# Designing a minibinder for a LytT family response regulator

The target is a LytT family two-component response regulator from Pseudarcicella hirudinis.

Target sequence: MNTLTTFPQSTIIPGIMPGNGNYAQAKPLSIYINKKTKYINIDDIVMLQGESNYTFIYLTNGKKILLSKTLKDFEAILTLHPFVRIHKSYLINLNYLQSFEVKHEYFVVMKTGQKVDISRRKKVAFQRKATAYLSGRQHFDWVL

Starting binder: MPSIYDDESNRRVFARIAEEYVTPEQRAEFEEVFARYSKKEMLRELLRLLRKYLPDGVEVGEVQ

Structure prediction before any mutation:
């Protein structure tokens, strides 16, 4: 019985999607590490994991960054990016979603290998956000 | 309520990092810091240990 759903790869041509200004308005995250200012490209963030007043940022290169800001605060900062809260402790970037299940078990698998539970309370919101993300991509491809 | 200098919060977070990433011998240094320091001095020493033992895999910072 196959209940795992493979998440389609993006077919959007850069610079032509609806809401194109979001692309141009995506500023890097400015952080202070080792007494120096550094910048994190939000497009390099795979997912975020909250822990009390701290948040782990998982990057595409396999590195983690622990930041002194809550997951709720990051959710607000990232509203114009395709992140979805799937668990009280997890915010994932749909650009890096590989597959998911919402029938027998509730989880996602990220392209970078993480398997993360979808909480019961977040299931419907996840499905809606994932559908909207895919609809935007497919509609855009149709126009081209 | 808890600040980045909250002792209980920092003990919990850094104990998890140490459990995942460092050897039992190295964890003893984290436990020593939990016992000897508080507030921003504790955070400073925890960051020193993290940089000492985890140079490439995990970094710690503040959003500006």
């Amino acid at each position: 019985m196959n209940t795992l759903t493979t998440f389609p790869q993006s077919t959007i041509i850069p610079g032509i999607m609806p809401g194109n200004g979001n692309y141009a308005q995506a500023k890097p995250l400015s952080i202070y590490i080792n007494k120096k200012t550094k910048y994190i490209n939000i497009d390099d963030i795979v997912m975020l994991q909250g822990e009390s007043n701290y948040t782990f940022i998982y990057l595409t290169n396999g590195k983690k960054i622990l930041l002194s800001k809550t997951l709720k605060d990051f959710e607000a900062i990232l509203t114009l990016h395709p992140f979805v809260r799937i668990h009280k402790s997890y915010l994932i970037n749909l650009n890096y979603l590989q597959s998911f299940e919402v029938k027998h078990e509730y989880f996602v698998v990220m392209k970078t290998g993480q398997k993360v539970d979808i909480s019961r309370r977040k299931k419907v919101a996840f499905q809606r956000k994932a559908t909207a993300y895919l609809s935007g991509r497919q509609h855009f491809d149709w126009v081209l | 309520m808890p600040s980045i200098y909250d002792d209980e919060s920092n003990r919990r977070v850094f104990a998890r990092i140490a459990e995942e990433y460092v050897t039992p011998e190295q964890r003893a240094e984290f436990e020593e810091v939990f016992a000897r320091y508080s507030k921003k001095e504790m955070l400073r020493e925890l960051l020193r240990l993290l940089r000492k033992y985890l140079p490439d895999g995990v970094e710690v910072g503040e959003v500006q």

Every structure and outcome here is computed, and none rests on a binding measurement.

## 1. K39G

What happens when Lys39, in a binder loop, becomes glycine?

Prediction: Affinity is expected to stay about the same. Neither residue holds steady contact with the target. Elsewhere, binder Val60 leaves target Leu66 and binder Gly61 loses its backbone hydrogen bond to target Ser68, apparently at little cost. The starting design remains the running best.

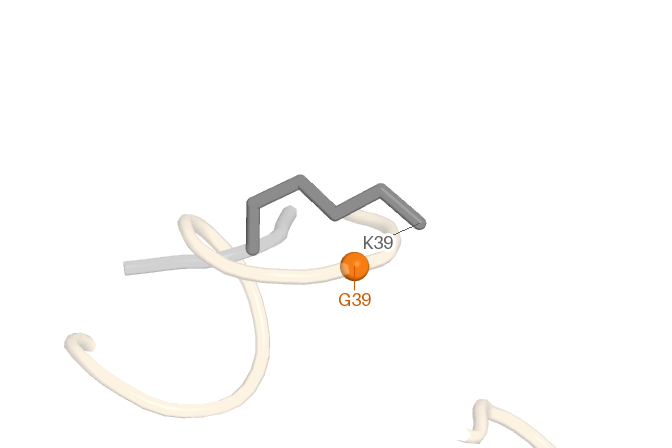
K39G has no target residue near enough to draw; close-ups show old side chains gray, new ones orange and target residues blue. Throughout, dashed lines are the polar contacts of just the one model drawn; a bond that most other predictions lack is treated as absent in the text.

## 2. P2Q

How does glutamine compare with Pro2 in the binder's N-terminal loop?

Prediction: The calculation has no real preference. Proline only grazes target Asn53, whereas the longer glutamine packs against it. The added contact seems worth little, and Pro2 stays.

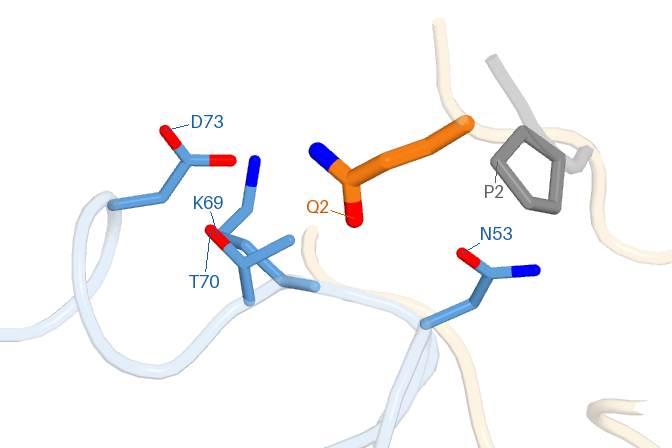
P2Q with target Asn53, Lys69, Thr70 and Asp73.

## 3. S9E

What follows from replacing Ser9 with glutamate in the binder's first helix?

Prediction: This mutation is predicted to boost binding. Serine hardly reaches target Ser52 and Tyr54. Glutamate packs against Ser52 and hydrogen-bonds to both it and Asn53, suggesting that a longer acceptor suits this polar target loop.

Binder Phe14 and Ile17 also gain packing on target Tyr54 and Leu66, respectively, although the salt bridge from binder Glu20 to target Lys64 and the hydrogen bond from binder Arg51 to target Asn34 disappear. This variant becomes the running best.

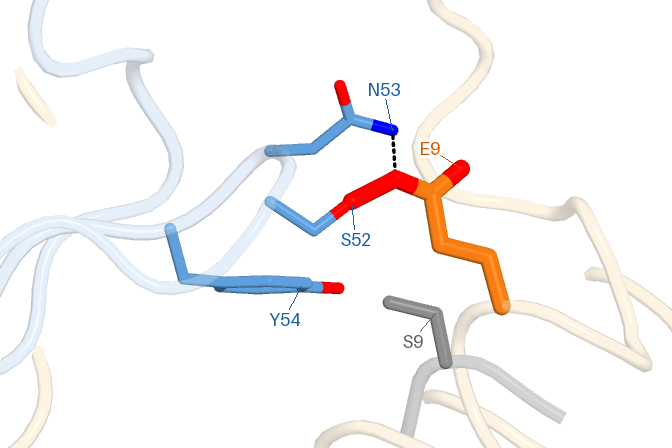
S9E with target Ser52, Asn53 and Tyr54.

## 4. Y21L

What does leucine do in place of Tyr21, further along the same helix?

Prediction: The modelled interface deteriorates sharply, and the binder can no longer be placed reliably. Tyrosine hydrogen-bonds to target Lys64 and lies against Phe56. Leucine has neither a hydroxyl nor an aromatic ring, which may explain the loss. Tyr21 is kept.

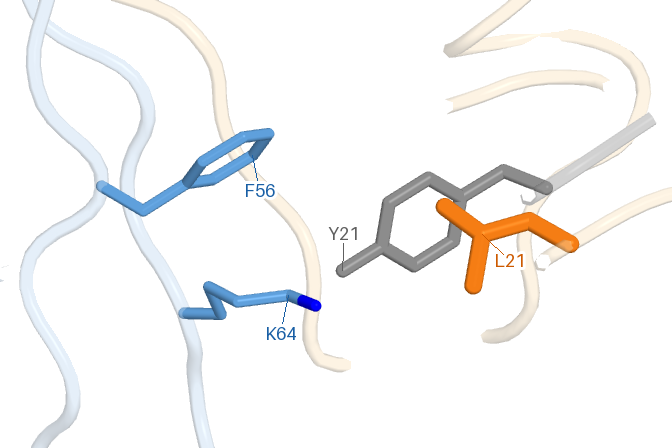
Y21L with target Phe56 and Lys64.

## 5. V63A

How does the binder fare with alanine for Val63 in its C-terminal loop?

Prediction: Predicted affinity decreases, and the pose becomes uncertain. Valine nestles against target Leu67, Lys69 and Phe74. Alanine's lone methyl group is probably too small to cover this largely nonpolar patch, and Val63 stays.

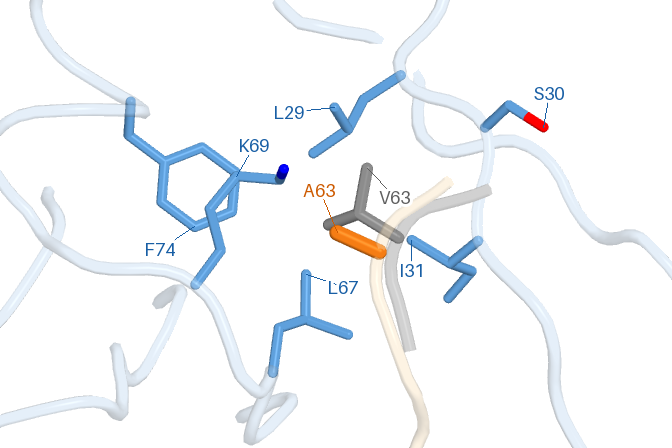
V63A with target residues including Leu67, Lys69 and Phe74.

## 6. E59F

What is the effect of phenylalanine at Glu59, in the binder's strand?

Prediction: The calculation strongly disfavors it and finds no dependable binding arrangement. Glutamate packs against target Ile33 while its backbone hydrogen-bonds to Lys64 and Leu66. Phenylalanine could in principle do the same, so these contacts leave the result unexplained. The mutation is dropped.

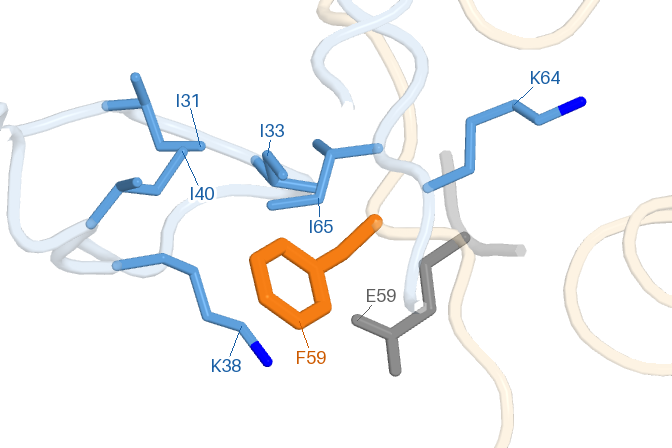
E59F with target residues including Ile33, Lys38 and Lys64.

## 7. Y5F

What happens when Tyr5, in the binder's N-terminal loop, becomes phenylalanine?

Prediction: Removing the hydroxyl is predicted to diminish binding, and leaves the binder's placement in doubt. Tyrosine has no persistent contact with the target, so the interface offers no clear reason. Tyr5 is retained.

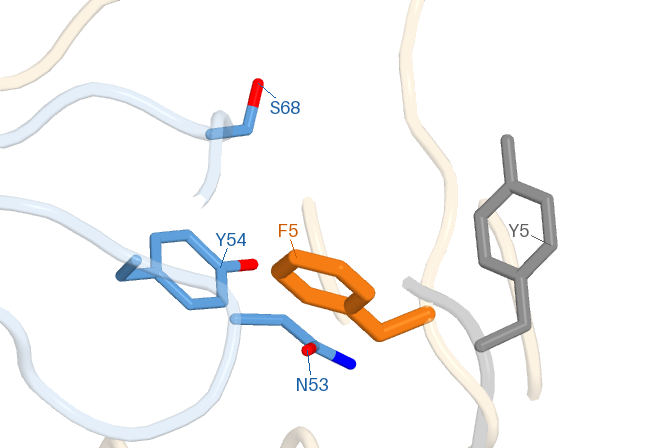
Y5F with target Asn53, Tyr54 and Ser68.

## 8. N10L

How does leucine compare with Asn10 in the binder's first helix?

Prediction: Predicted affinity decreases steeply, with no trustworthy pose. Asparagine hydrogen-bonds to target Tyr54. Leucine is similar in size but its side chain cannot form that bond, suggesting that polarity matters here. Asn10 stays.

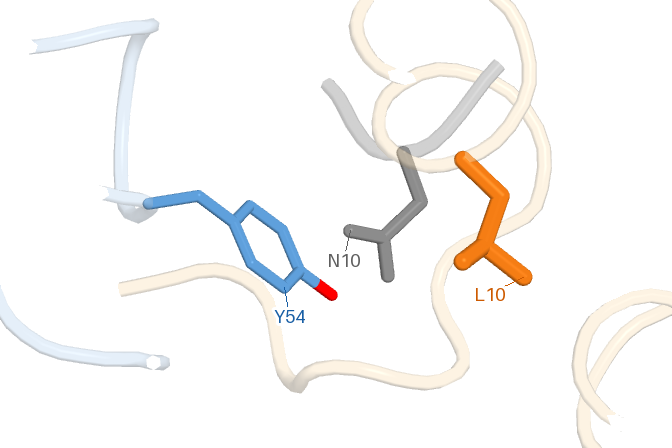
N10L with target Tyr54.

## 9. I4T

What comes of exchanging Ile4 for threonine in the binder's N-terminal loop?

Prediction: The modelled interface is about as good as before. Isoleucine merely brushes target Tyr54 and Ser68, and the smaller, polar threonine makes no lasting contact. Binder Val13 and Ile17 lose packing on target Tyr54 and Leu66, respectively, without evident penalty. The running best is unchanged.

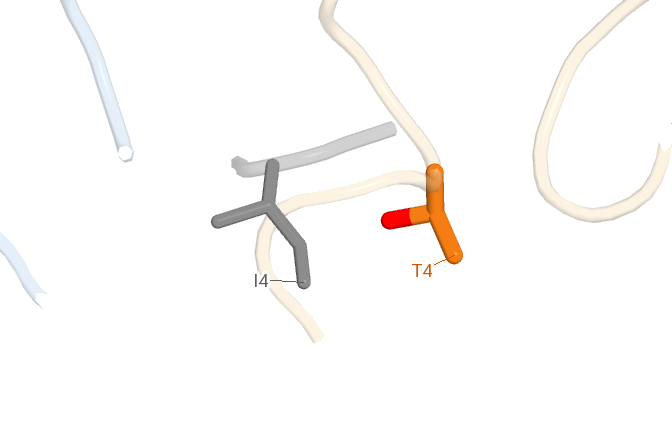
I4T, with the old binder laid onto the new pose and no target residue near enough to draw.

## 10. L43A

What does alanine do in place of Leu43, in the binder's third helix?

Prediction: The modelled interface improves greatly. Leucine only skims target Tyr54, and alanine has no steady target contact. Elsewhere, binder Pro2 gains a backbone hydrogen bond to target Asn53, while binder Val13 leaves target Tyr54 and binder Gln64 loses its hydrogen bond to target Thr37.

These shifts hardly account for so large a gain, though a smaller side chain may let the binder settle differently. The running best now carries S9E and L43A.

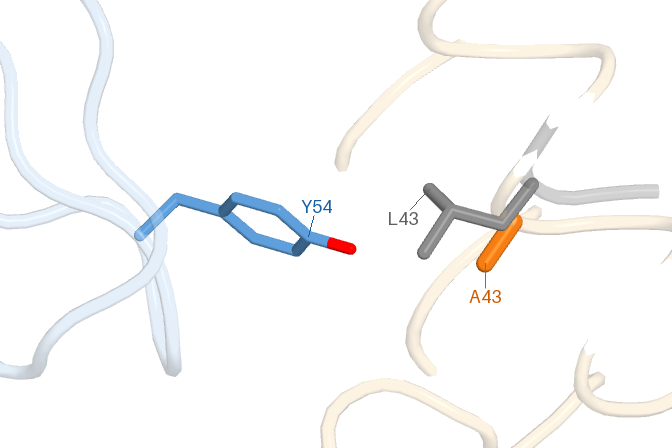
L43A with target Tyr54.

## 11. F14H

How does the binder respond to histidine at Phe14, in its first helix?

Prediction: Binding is predicted to diminish greatly, and no convincing pose emerges. Phenylalanine packs against target Tyr54. Histidine's smaller, more polar ring is probably a poor substitute in that hydrophobic contact, so Phe14 remains.

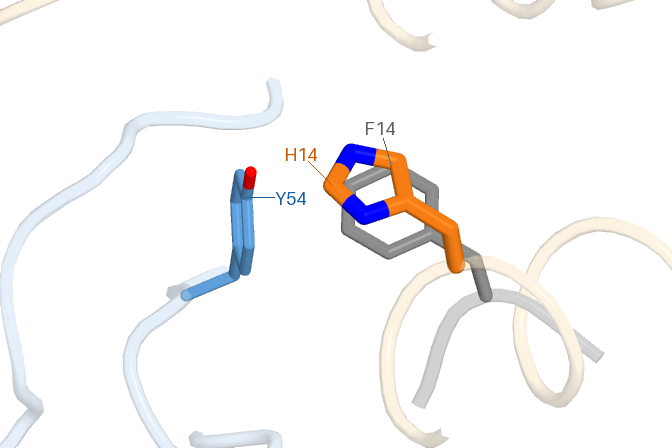
F14H with target Tyr54.

## 12. E62Y

What happens when Glu62, in the binder's C-terminal loop, becomes tyrosine?

Prediction: This variant is heavily disfavored by the calculation. The backbone hydrogen bond to target Tyr32 survives, and the new ring packs against target Ser68. Binder Gln64 regains its bond to target Thr37, but binder Tyr21 comes away from target Phe56. The lost negative charge may matter on this lysine-rich target, although glutamate shows no salt bridge. Glu62 stays.

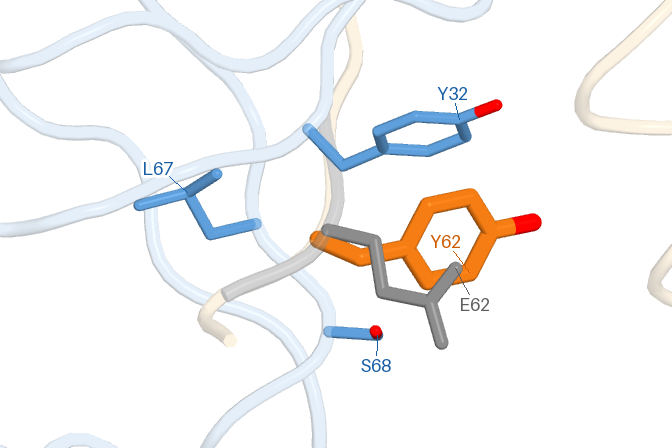
E62Y with target Tyr32, Leu67 and Ser68.

## 13. R12E

What is the effect of reversing the charge at Arg12, in the binder's first helix?

Prediction: The modelled interface deteriorates severely, leaving the pose unresolved. In the running best, arginine only just reaches target Ser52, but in the starting design it forms a salt bridge with target Glu51. Glutamate could be repelled by that acidic neighbor. Arg12 is kept.

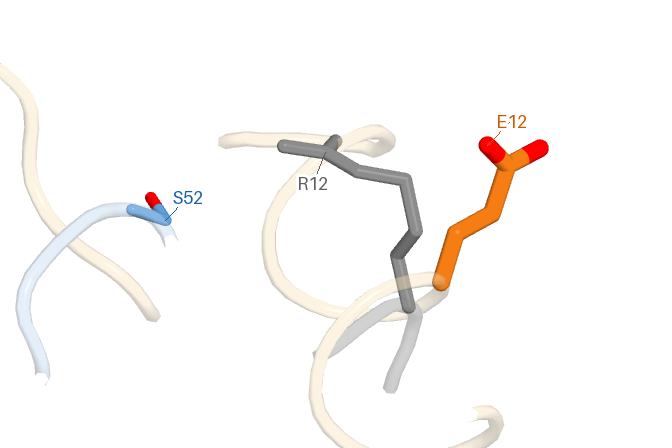
R12E with target Ser52.

## 14. V58A

How does alanine compare with Val58 in the binder's strand?

Prediction: A large decrease in affinity is predicted, with no reliable placement of the binder. Valine's light contact with target Phe56 and Lys64 seems too little to explain it. Its branched side chain favors strand geometry more than alanine does, and may help hold this segment ready to pair with the target. Val58 stays.

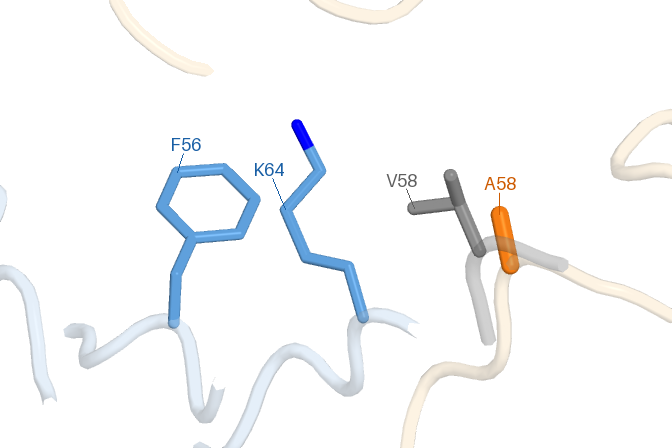
V58A with target Phe56 and Lys64.

## 15. E62N

What does asparagine do in place of binder Glu62?

Prediction: It is predicted to diminish binding substantially. The backbone still bonds to target Tyr32, and asparagine adds a hydrogen bond to target Ser68. Both tyrosine and asparagine thus gain a Ser68 contact yet fare much worse, which hints that glutamate's charge is worth more. The mutation is set aside.

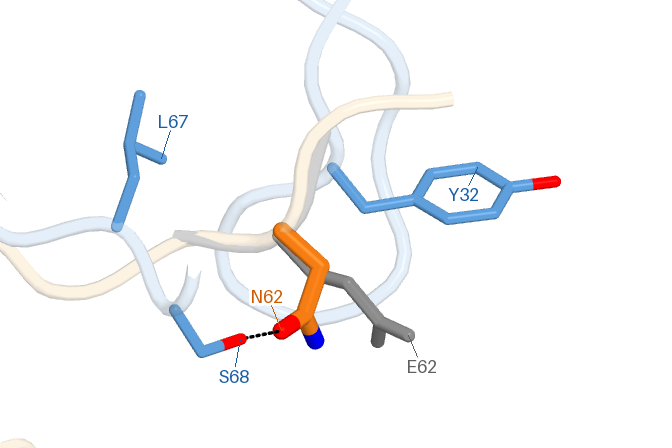
E62N with target Tyr32, Leu67 and Ser68.

## 16. E9I

What follows from replacing Glu9 with isoleucine in the binder's first helix?

Prediction: The calculation disfavors the change. Glutamate packs against target Ser52 and hydrogen-bonds to it, whereas isoleucine only grazes Ser52 and Asn53. Binder Tyr21 also loses its packing on target Phe56. Together with the serine comparison, this suggests the position needs both reach and polarity. Glu9 stays.

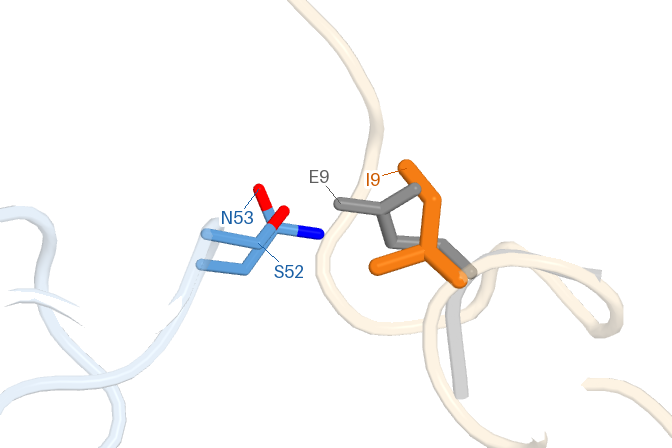
E9I with target Ser52 and Asn53.

## 17. V63Q

How does the binder fare with glutamine at Val63?

Prediction: Predicted affinity decreases markedly. Glutamine keeps contact with target Lys69 and hydrogen-bonds to the backbone of Ser30, but gives up valine's packing on Leu67 and Phe74. Binder Gln64 regains its bond to target Thr37, while binder Glu59 loses a salt bridge with target Lys38. As with alanine, poor coverage of the nonpolar patch is a likely cause. Val63 is retained.

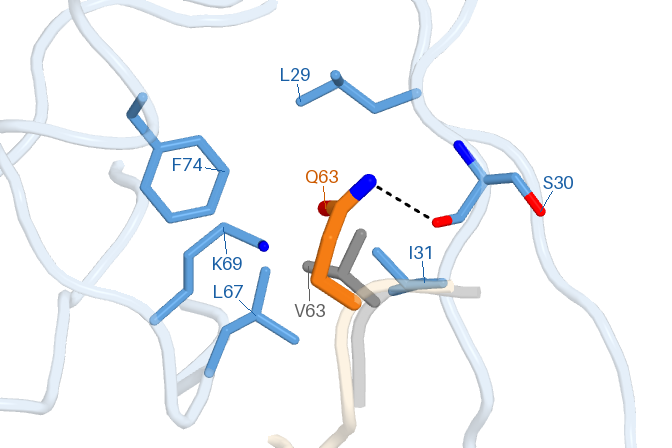
V63Q with target residues including Ser30, Leu67, Lys69 and Phe74.

## 18. E59Y

What happens when Glu59, in the binder's strand, becomes tyrosine?

Prediction: The calculation strongly favors this variant. Tyrosine preserves the packing on target Ile33 and the backbone hydrogen bonds to Lys64 and Leu66, and trades the Lys38 salt bridge for packing on Lys63. Binder Arg12 regains its salt bridge with target Glu51, and binder Val58 packs against target Phe56.

Given phenylalanine's result, a ring alone may not suffice; tyrosine's polar tip might better suit the nearby lysines. Phenylalanine was tried before L43A, however, so the hydroxyl's effect is not isolated. E59Y joins the running best.

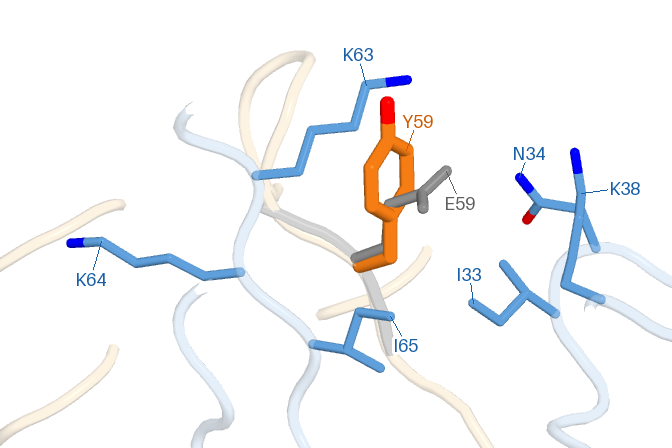
E59Y with target residues including Ile33, Lys38, Lys63 and Lys64.

## 19. L50A

What does alanine do in place of Leu50, in the binder's third helix?

Prediction: Predicted affinity is essentially unchanged. Leucine's faint contact with target Leu66 disappears. Binder Asn10 and Val13 gain packing on target Tyr54, and binder Phe14 on target Leu66, with no net benefit. Leu50 stays.

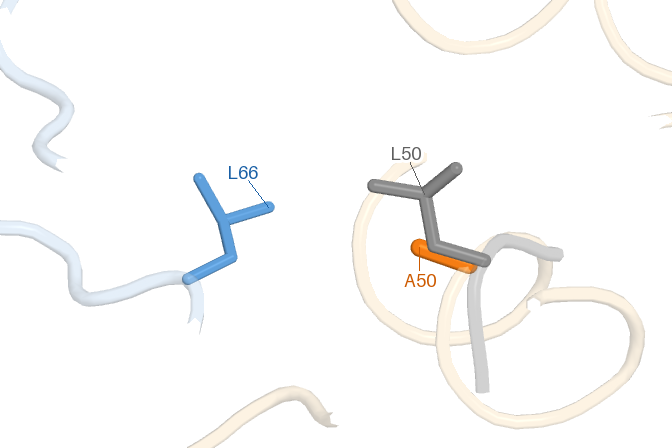
L50A with target Leu66.

## The resulting design

The best design overall carries S9E, L43A and E59Y. Its interface is modelled with confidence, and it is predicted to bind far better than the starting design.

Final binder: MPSIYDDEENRRVFARIAEEYVTPEQRAEFEEVFARYSKKEMARELLRLLRKYLPDGVYVGEVQ

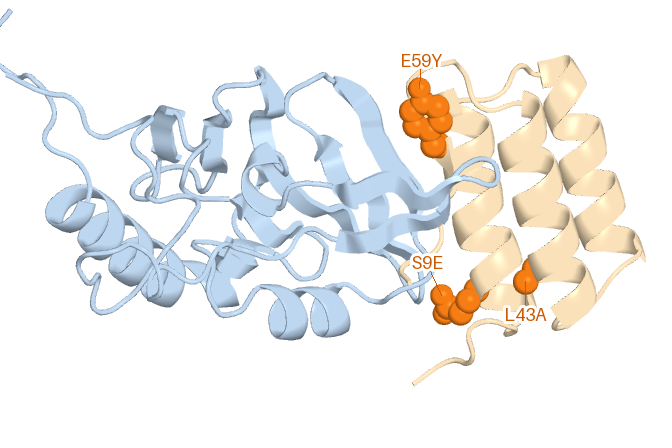
The final complex, with the target pale blue, the binder pale orange and the side chains changed from the start as orange spheres.

## What this target wants from a binder

The predictions favor an extended binder segment, from Gly57 to Gln64, whose backbone pairs with target Lys64, Leu66, Tyr32 and Ser30. Along it, they prefer branched valine at 58, tyrosine at 59 against target Ile33 and Lys63, glutamate at 62, and nonpolar valine at 63 against target Leu67 and Lys69.

The binder's first helix carries much of the remaining interface. The favored polar side chains are Glu9, bonding to target Ser52, and Asn10, bonding to target Tyr54, while positively charged Arg12 and the untested Arg16 pair with target Glu51. Aromatic residues are preferred at 14, against target Tyr54, and at 21, where tyrosine meets target Phe56 and Lys64. Binder Ile17, also untested, packs against target Phe56 and Leu66. At binder positions 5 and 43, tyrosine and alanine respectively are favored for less clear reasons.

The predictions argue against replacing the helix's hydrogen-bonding side chains with aliphatic ones, reversing the charge at 12, neutralizing 62, shrinking 58 or 63, or making 14 or 63 more polar. An added contact does not by itself raise predicted affinity, especially when it comes at the expense of a charge or of hydrophobic packing.